Changing a minibinder against a universal stress protein

The target is a universal stress protein from Acidobacteriota: MFRKITVAFDESPEAGRALQAAVELAKSLNASLTIVSVIEPAPIYFSFSTSAAPYIRWTDEMRTRYIGLQAKAREFAEDVGLAIEAELSKGDEVESILEAAKHNQSDLLIIGMPKHSLMIGRTAQEVAERVPCALLGIR

Starting binder: NDDDDVEVIVMLKQNGKLRKFVVRMPSDDDDEEETEEEEMKRLILAVLIAALIIILAQAAENQ

Folding the sequences together gives this model.
Amino acid sequence: MFRKITVAFDESPEAGRALQAAVELAKSLNASLTIVSVIEPAPIYFSFSTSAAPYIRWTDEMRTRYIGLQAKAREFAEDVGLAIEAELSKGDEVESILEAAKHNQSDLLIIGMPKHSLMIGRTAQEVAERVPCALLGIR
Amino acid sequence: NDDDDVEVIVMLKQNGKLRKFVVRMPSDDDDEEETEEEEMKRLILAVLIAALIIILAQAAENQ
């Protein structure tokens, strides 16, 4: 029985649908829900800069964007009666999602999957092979 | 037509193997566009079915 659900969340349409489904599932099962967003490393062209300023600005802009996005997700969940937790990390997407699932002791991990992938994207497959719980992919 | 389908993919490890189950809810109407509410209801149904599959699979493993 699911008690702790983690959902990976970003600006993609599939992540939005995944969030909506995750909220309804968590309500139905009386489970807690945590959303996890990951700031990926800055584009490599910032490495050719003579200063760290463009890299710092990129990171700050992405953090601000995700904080706002997660605030809207929290409002959506609260409007239907579910209090959620939100996590924002920086780093490799797969490693960050796995770490979030592990430290939250998640029973279920939910991710959005783009429809243009064949069956399972490489990121989803790698997460599924390593996560210590069931994975639910939503297209 | 494939873009209209709702798919929920379940992946879990049983006996050291990665098992995959697919719950697919195809669109019914050829001539009428589905509303966002109707699509969301199909998605939620697929997710509930997928969750049930996981629960049953985990219960069977515990026996």

All structures and binding effects here came from computation rather than measurement.

The first step changed the binder's N-terminal loop (D4N, D5H), first strand (V8A) and helix (I54V). D4 had grazed the target's K115, and D5's backbone had hydrogen-bonded to it. V8 had brushed target L136 and G137, while I54 lay against target F2 and A134. Predicted binding was much weaker. No reliable complex emerged, so the cause was unclear, and the starting design remained the parent, the best so far and the base for further changes.

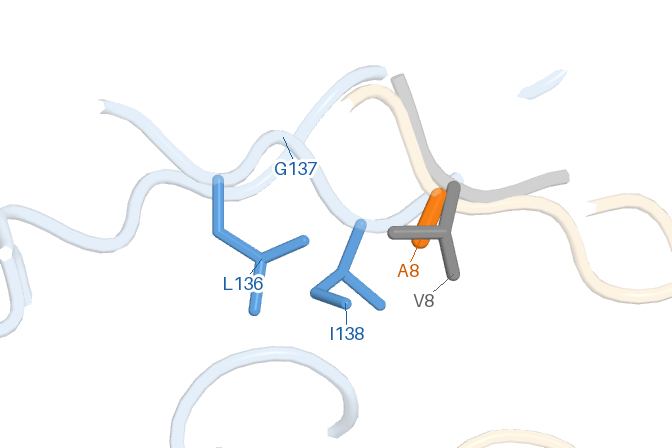
V8A beside target L136, G137 and I138, with the old side chain gray, the new one orange and target residues blue. Throughout, dashed lines are the polar contacts of just the one model drawn; the text follows the consensus of the predictions, so the two can differ.

Step two made E7K, L12Q, L18Q and A50G. In the first strand, E7 had formed a salt bridge and backbone bond with target R139, and L12 had touched target A134. Second-strand L18 had met target A128, and helical A50 had skimmed L136. The design was predicted to bind more weakly. Q18 gained a hydrogen bond to A128's backbone, but Q12 loosened from A134, and K7 kept only its backbone bond. Putting a positive charge beside arginine probably contributed.

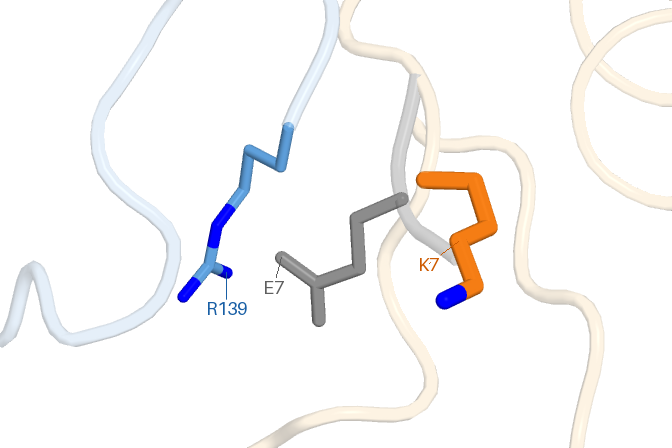
E7K next to target R139.

Next came D3E, I9L, L48I and A51D. D3's backbone had bonded to target K115, and strand residue I9 had paired with target G137 while touching M113 and I120. On the helix, L48 had grazed target L25 and S28, and A51 had met F2. The set was expected to reduce affinity sharply. The binder could not be placed confidently; a charge against the target's greasy F2 was one plausible cause.

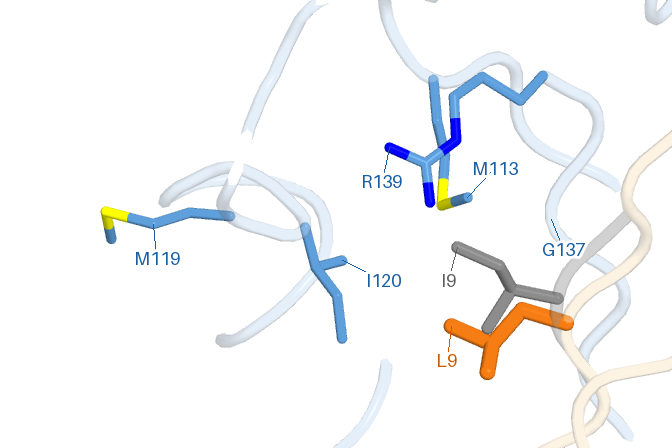
I9L among target M113, I120, G137 and R139.

Step four stayed on the helix with L43F, I44V, V47A and I55R. L43 had nestled against target R17, A21 and I138, I44 against E24, V47 against L25, and I55 against F2. Predicted binding fell steeply, with no dependable model. Reshaping so much of the helix's nonpolar face may have spoiled its fit.

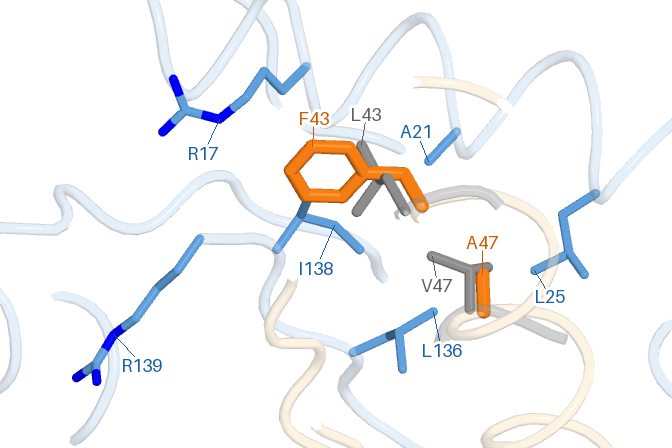
L43F and V47A near target R17, A21, L25 and I138.

Step five combined E7Q, V8D, L18A and L43K. These replaced the salt bridge partner of target R139, a light strand contact with L136 and G137, and the leucines against A128 and I138. The binder was predicted to bind far more weakly. Its position was uncertain, though charges at two nonpolar sites would plausibly be costly.

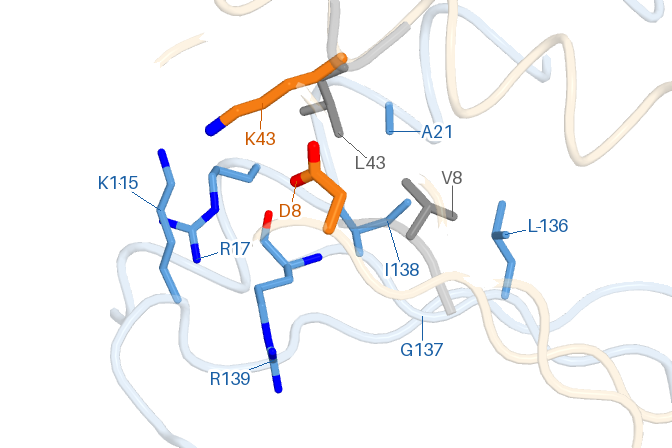
L43K and V8D with target A21, L136, G137 and I138.

D2T, V10F, L12I and V47Y followed. D2, in the loop, had no lasting contact. Strand residues V10 and L12 had grazed target L135 and rested on A134, respectively, and V47 had met L25. These changes were expected to reduce affinity greatly. No trustworthy complex formed, perhaps because the new rings lacked room.

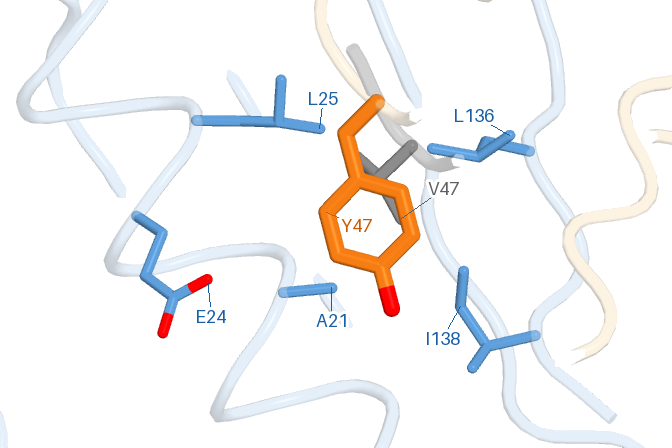
V47Y near target A21, E24, L25 and I138.

Step seven made D3N, E7Q, M11L and K13A. D3 and E7 had engaged target K115 and R139. Further along the strand, M11 had paired with target L135 and touched I120 and A128, while K13 had hydrogen-bonded to E129's backbone. Predicted binding was much weaker, without a convincing placement. Losing the polar side-chain anchors at both ends of the strand may have mattered.

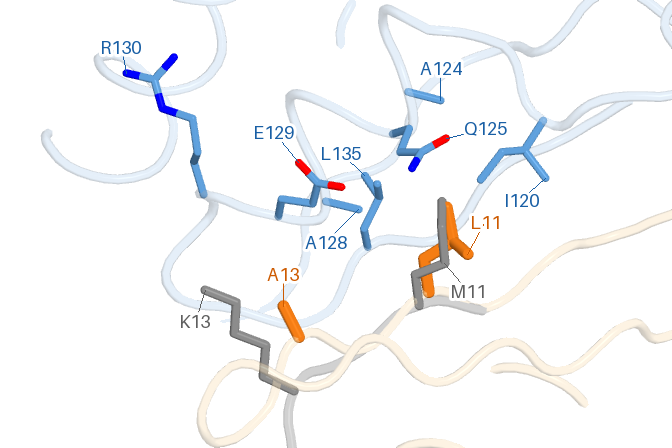
M11L and K13A by target I120, A128, E129 and L135.

In step eight the changes were D5G, M11I, I54M and Q58V. D5 had bonded to target K115, and M11 had touched I120, A128 and L135. On the helix, I54 had lain against target F2 and A134, which Q58 only brushed. The result was predicted to bind more weakly. G5 kept the backbone bond, and M54 traded A134 for L108. Both I11 and binder I9 lost target I120, suggesting that the shorter isoleucine covered this patch less well than methionine.

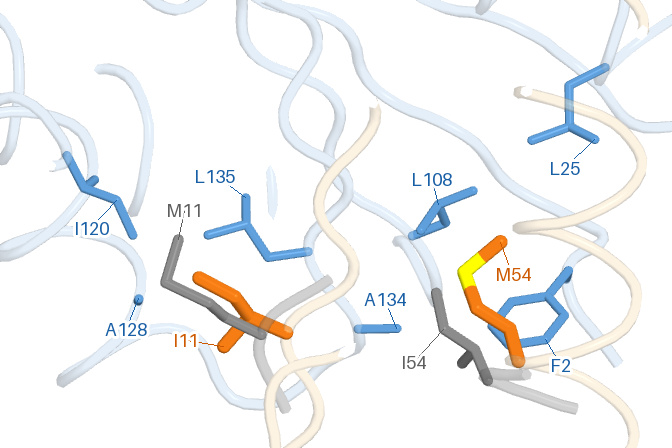
M11I and I54M with target F2, L108, I120, A128 and L135.

Step nine tried V10F, K20L, I44V and L48W. Second-strand K20 had leaned on target I120 and I44 on E24, while V10 and L48 had lightly touched L135 and L25, respectively. Predicted affinity dropped heavily. With no reliable complex, crowding by the aromatics could only be a guess.

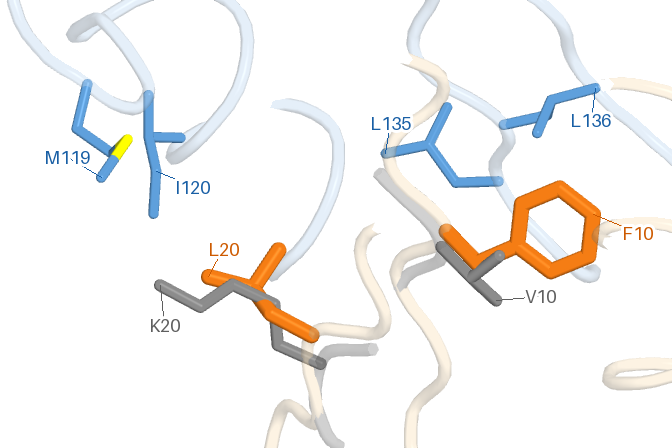
V10F and K20L near target I120, L135 and L136.

The tenth step made E7A, L43S, L48F and A51K. E7 had held target R139, and helix residues L43, L48 and A51 had faced I138, L25 and F2 in turn. The design was predicted to bind much more weakly and had no settled position. Losing the salt bridge while making the helix face more polar was a likely burden.

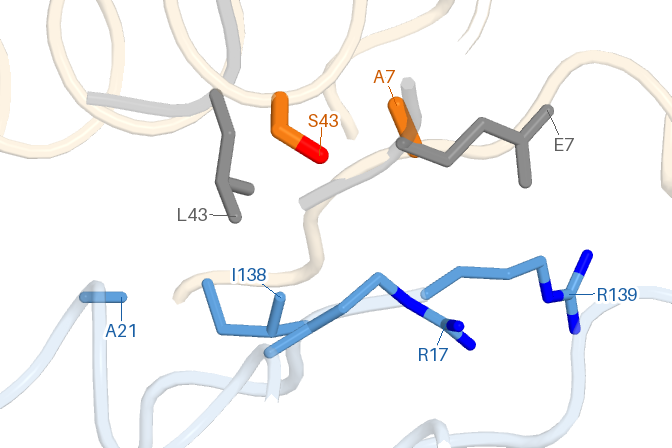
E7A and L43S with target R17, A21, I138 and R139.

Then came D4E, V10H, K13R and I54Y. D4 and V10 had skimmed target K115 and L135, K13 had bonded to E129, and I54 had touched F2 and A134. Predicted binding was far weaker. No credible complex was available to show which change was responsible.

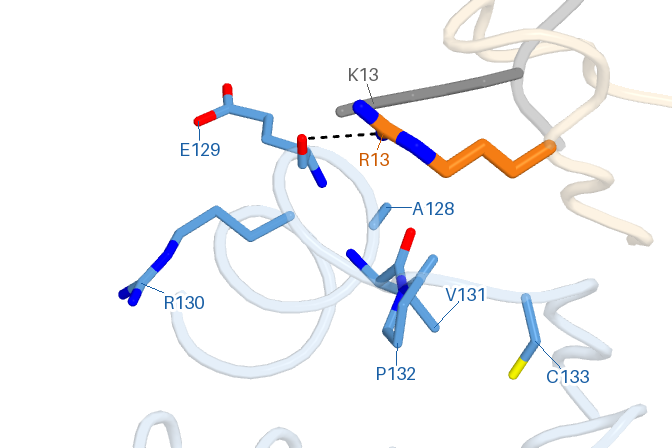
K13R beside target A128, E129 and R130.

Step twelve combined D4Y, K20M, V47I and I55G. D4 had grazed target K115, while K20, V47 and I55 had rested on I120, L25 and F2. A large reduction in affinity was expected. The placement was again unreliable; glycine may have both loosened the helix and uncovered F2.

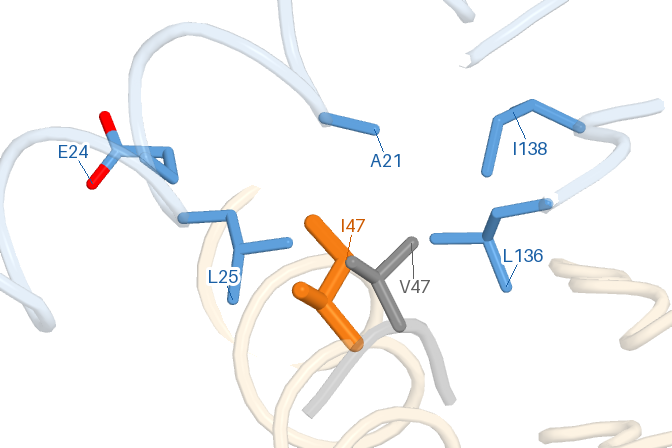
V47I near target A21, L25, L136 and I138.

Step thirteen made D3Q, K13R, L18W and V47M. D3 and K13 had hydrogen-bonded to target K115 and E129, L18 had touched A128, and V47 had touched L25. The binder was predicted to bind much more weakly. Q3 and W18 kept their partners, and M47 spread across target A21, L25, I110, L136 and I138. However, R13 only grazed E129, binder K20 left I120, and binder I55 left F2. The longer methionine may have shifted the helix, so extra contacts need not mean a better fit.

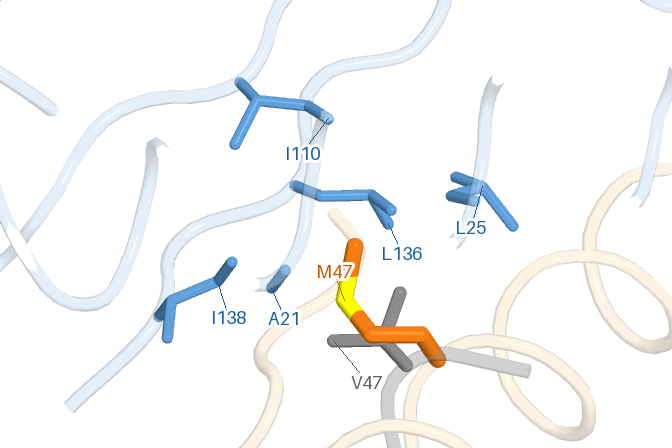
V47M among target A21, L25, I110, L136 and I138.

L12W, K13Y, L18W and K20L then altered both strands, where the old residues had met target A134, E129, A128 and I120, respectively. Predicted binding weakened greatly, and no dependable complex emerged. Several large rings so close together may have been hard to accommodate.

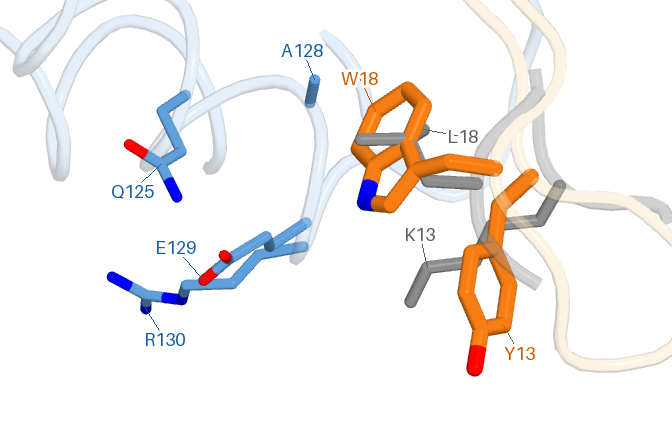
L18W and K13Y by target Q125, A128 and E129.

Step fifteen made I9F, M40F, L45K and A51L. I9 had touched target M113 and I120. On the helix, M40 had met target Q20, A51 had met F2, and L45 had no steady partner. The set was expected to enhance affinity, and it became the parent. F9 kept its strand pairing and added packing against G137 and R139. F40 also reached E24, L51 reached L25, and K45 stayed clear of the target. Binder I44 gained A21 while L43 lost R17. Larger nonpolar side chains probably filled spare room, though no single change could be credited.

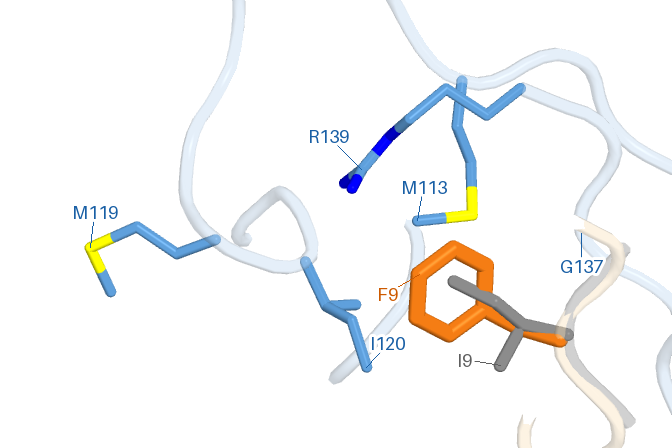
I9F among target M113, I120, G137 and R139.

That parent received D3P, F9Y, L51A and I55P. D3 had bonded to target K115, F9 had covered M113 and I120, L51 had bridged F2 and L25, and I55 had touched F2. Predicted binding was weaker. P3 kept its bond, and Y9 hydrogen-bonded to R139 but lost I120. A51 and P55 both left F2, with P55 touching target M1 instead. The new polar bond apparently did not offset the lost packing, and proline may have bent the helix.

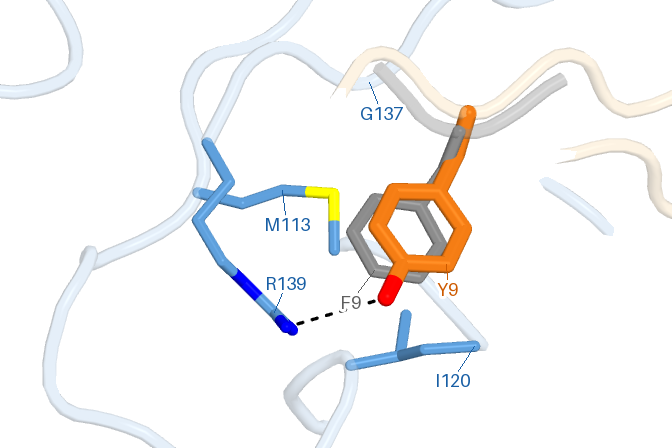
F9Y with target M113, I120, G137 and R139.

Step seventeen made M11F, K13R, I44M and L56I. M11 had touched target I120, A128 and L135, K13 had bonded to E129, and I44 had met A21 and E24. Helical L56 had no regular contact. This design was predicted to bind more tightly and became the parent, carrying the previous parent's changes too. F11 and M44 kept the same partners, R13 kept the hydrogen bond, and I56 stayed away. Binder L18 gained E129, and F40 gained A21. Snugger packing was a plausible reason, although the contacts changed little. K13R had also appeared in two losing sets, so its own effect remained unknown.

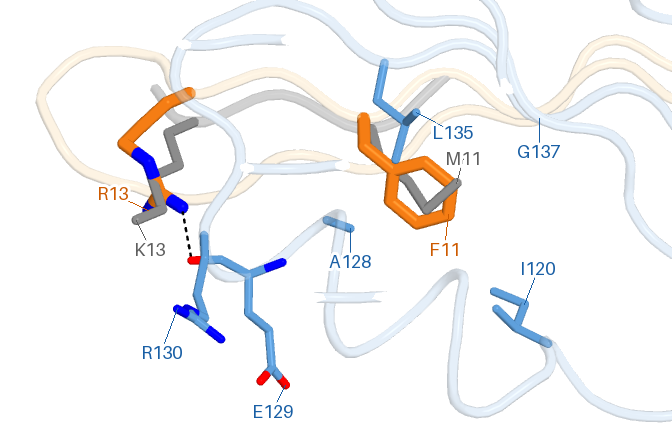
M11F and K13R by target I120, A128, E129 and L135.

Step eighteen tried E7Q, R13K, F40E and A50M. E7 and R13 had bonded to target R139 and E129, F40 had spanned Q20, A21 and E24, and A50 had skimmed L136. Predicted binding was much weaker, with no reliable placement. The salt bridge was no longer possible, and E40 might have repelled target E24.

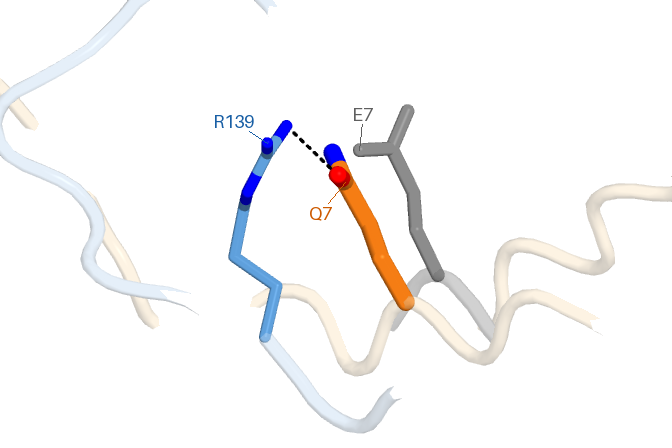
E7Q beside target R139.

Step nineteen made E7L, F40L, L43A and M44L. E7 had paired with target R139, F40 had covered Q20, A21 and E24, L43 had touched I138, and M44 had met A21 and E24. The changes were expected to reduce affinity markedly. L44 kept its partners, and binder L51 gained L108. But L7 held R139 without a salt bridge, L40 retained only Q20, and A43 lost steady contact. A missing charge pair and thinner helix packing probably outweighed the gain.

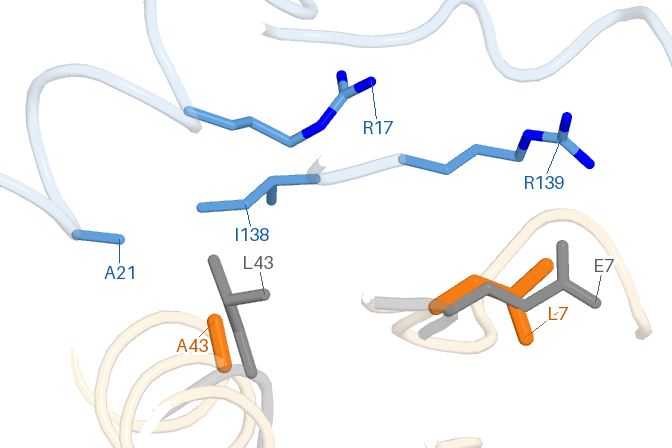
E7L and L43A with target R17, A21, I138 and R139.

The best design overall came from step seventeen, carrying I9F, M11F, K13R, M40F, I44M, L45K, A51L and L56I. Its complex was modelled with confidence, and its predicted binding was stronger than the starting binder's.

Final binder: NDDDDVEVFVFLRQNGKLRKFVVRMPSDDDDEEETEEEEFKRLMKAVLIALLIIIIAQAAENQ

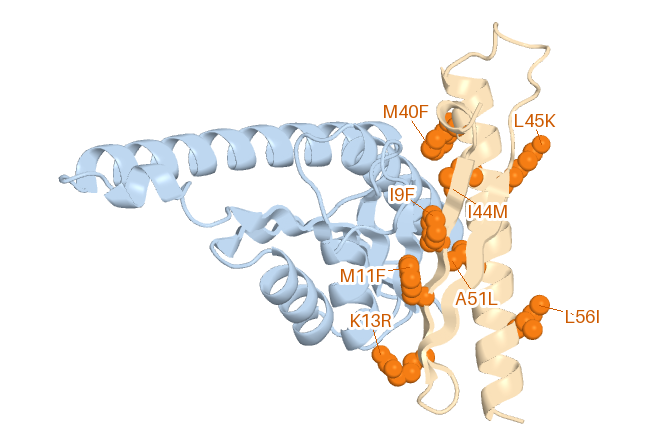
The whole final complex, with the target pale blue, the binder pale orange and side chains that differ from the start as orange spheres.

For this target, the predictions favored a binder strand pairing through positions 7, 9 and 11 with target R139, G137 and L135. They favored glutamate at 7 for the salt bridge, phenylalanines at 9 and 11 over target I120, and arginine or lysine at 13 to reach E129's backbone. Binder L18 and K20 supported this from the second strand, while the D3 backbone and E39 engaged target K115.

On the helix, they favored a nonpolar face: F40 and M44 against target A21 and E24, L43 against I138, a compact V47 against L25, and L51, I54 and I55 around F2. Designs that replaced E7, L43 or V47, put charges on that face, or placed glycine or proline at 55 were all predicted to bind more weakly. Added bulk appeared in winning sets at 9, 11, 40 and 51, but only in losing ones at 10, 47 and 48. Because changes always came in groups, these preferences remain inferences.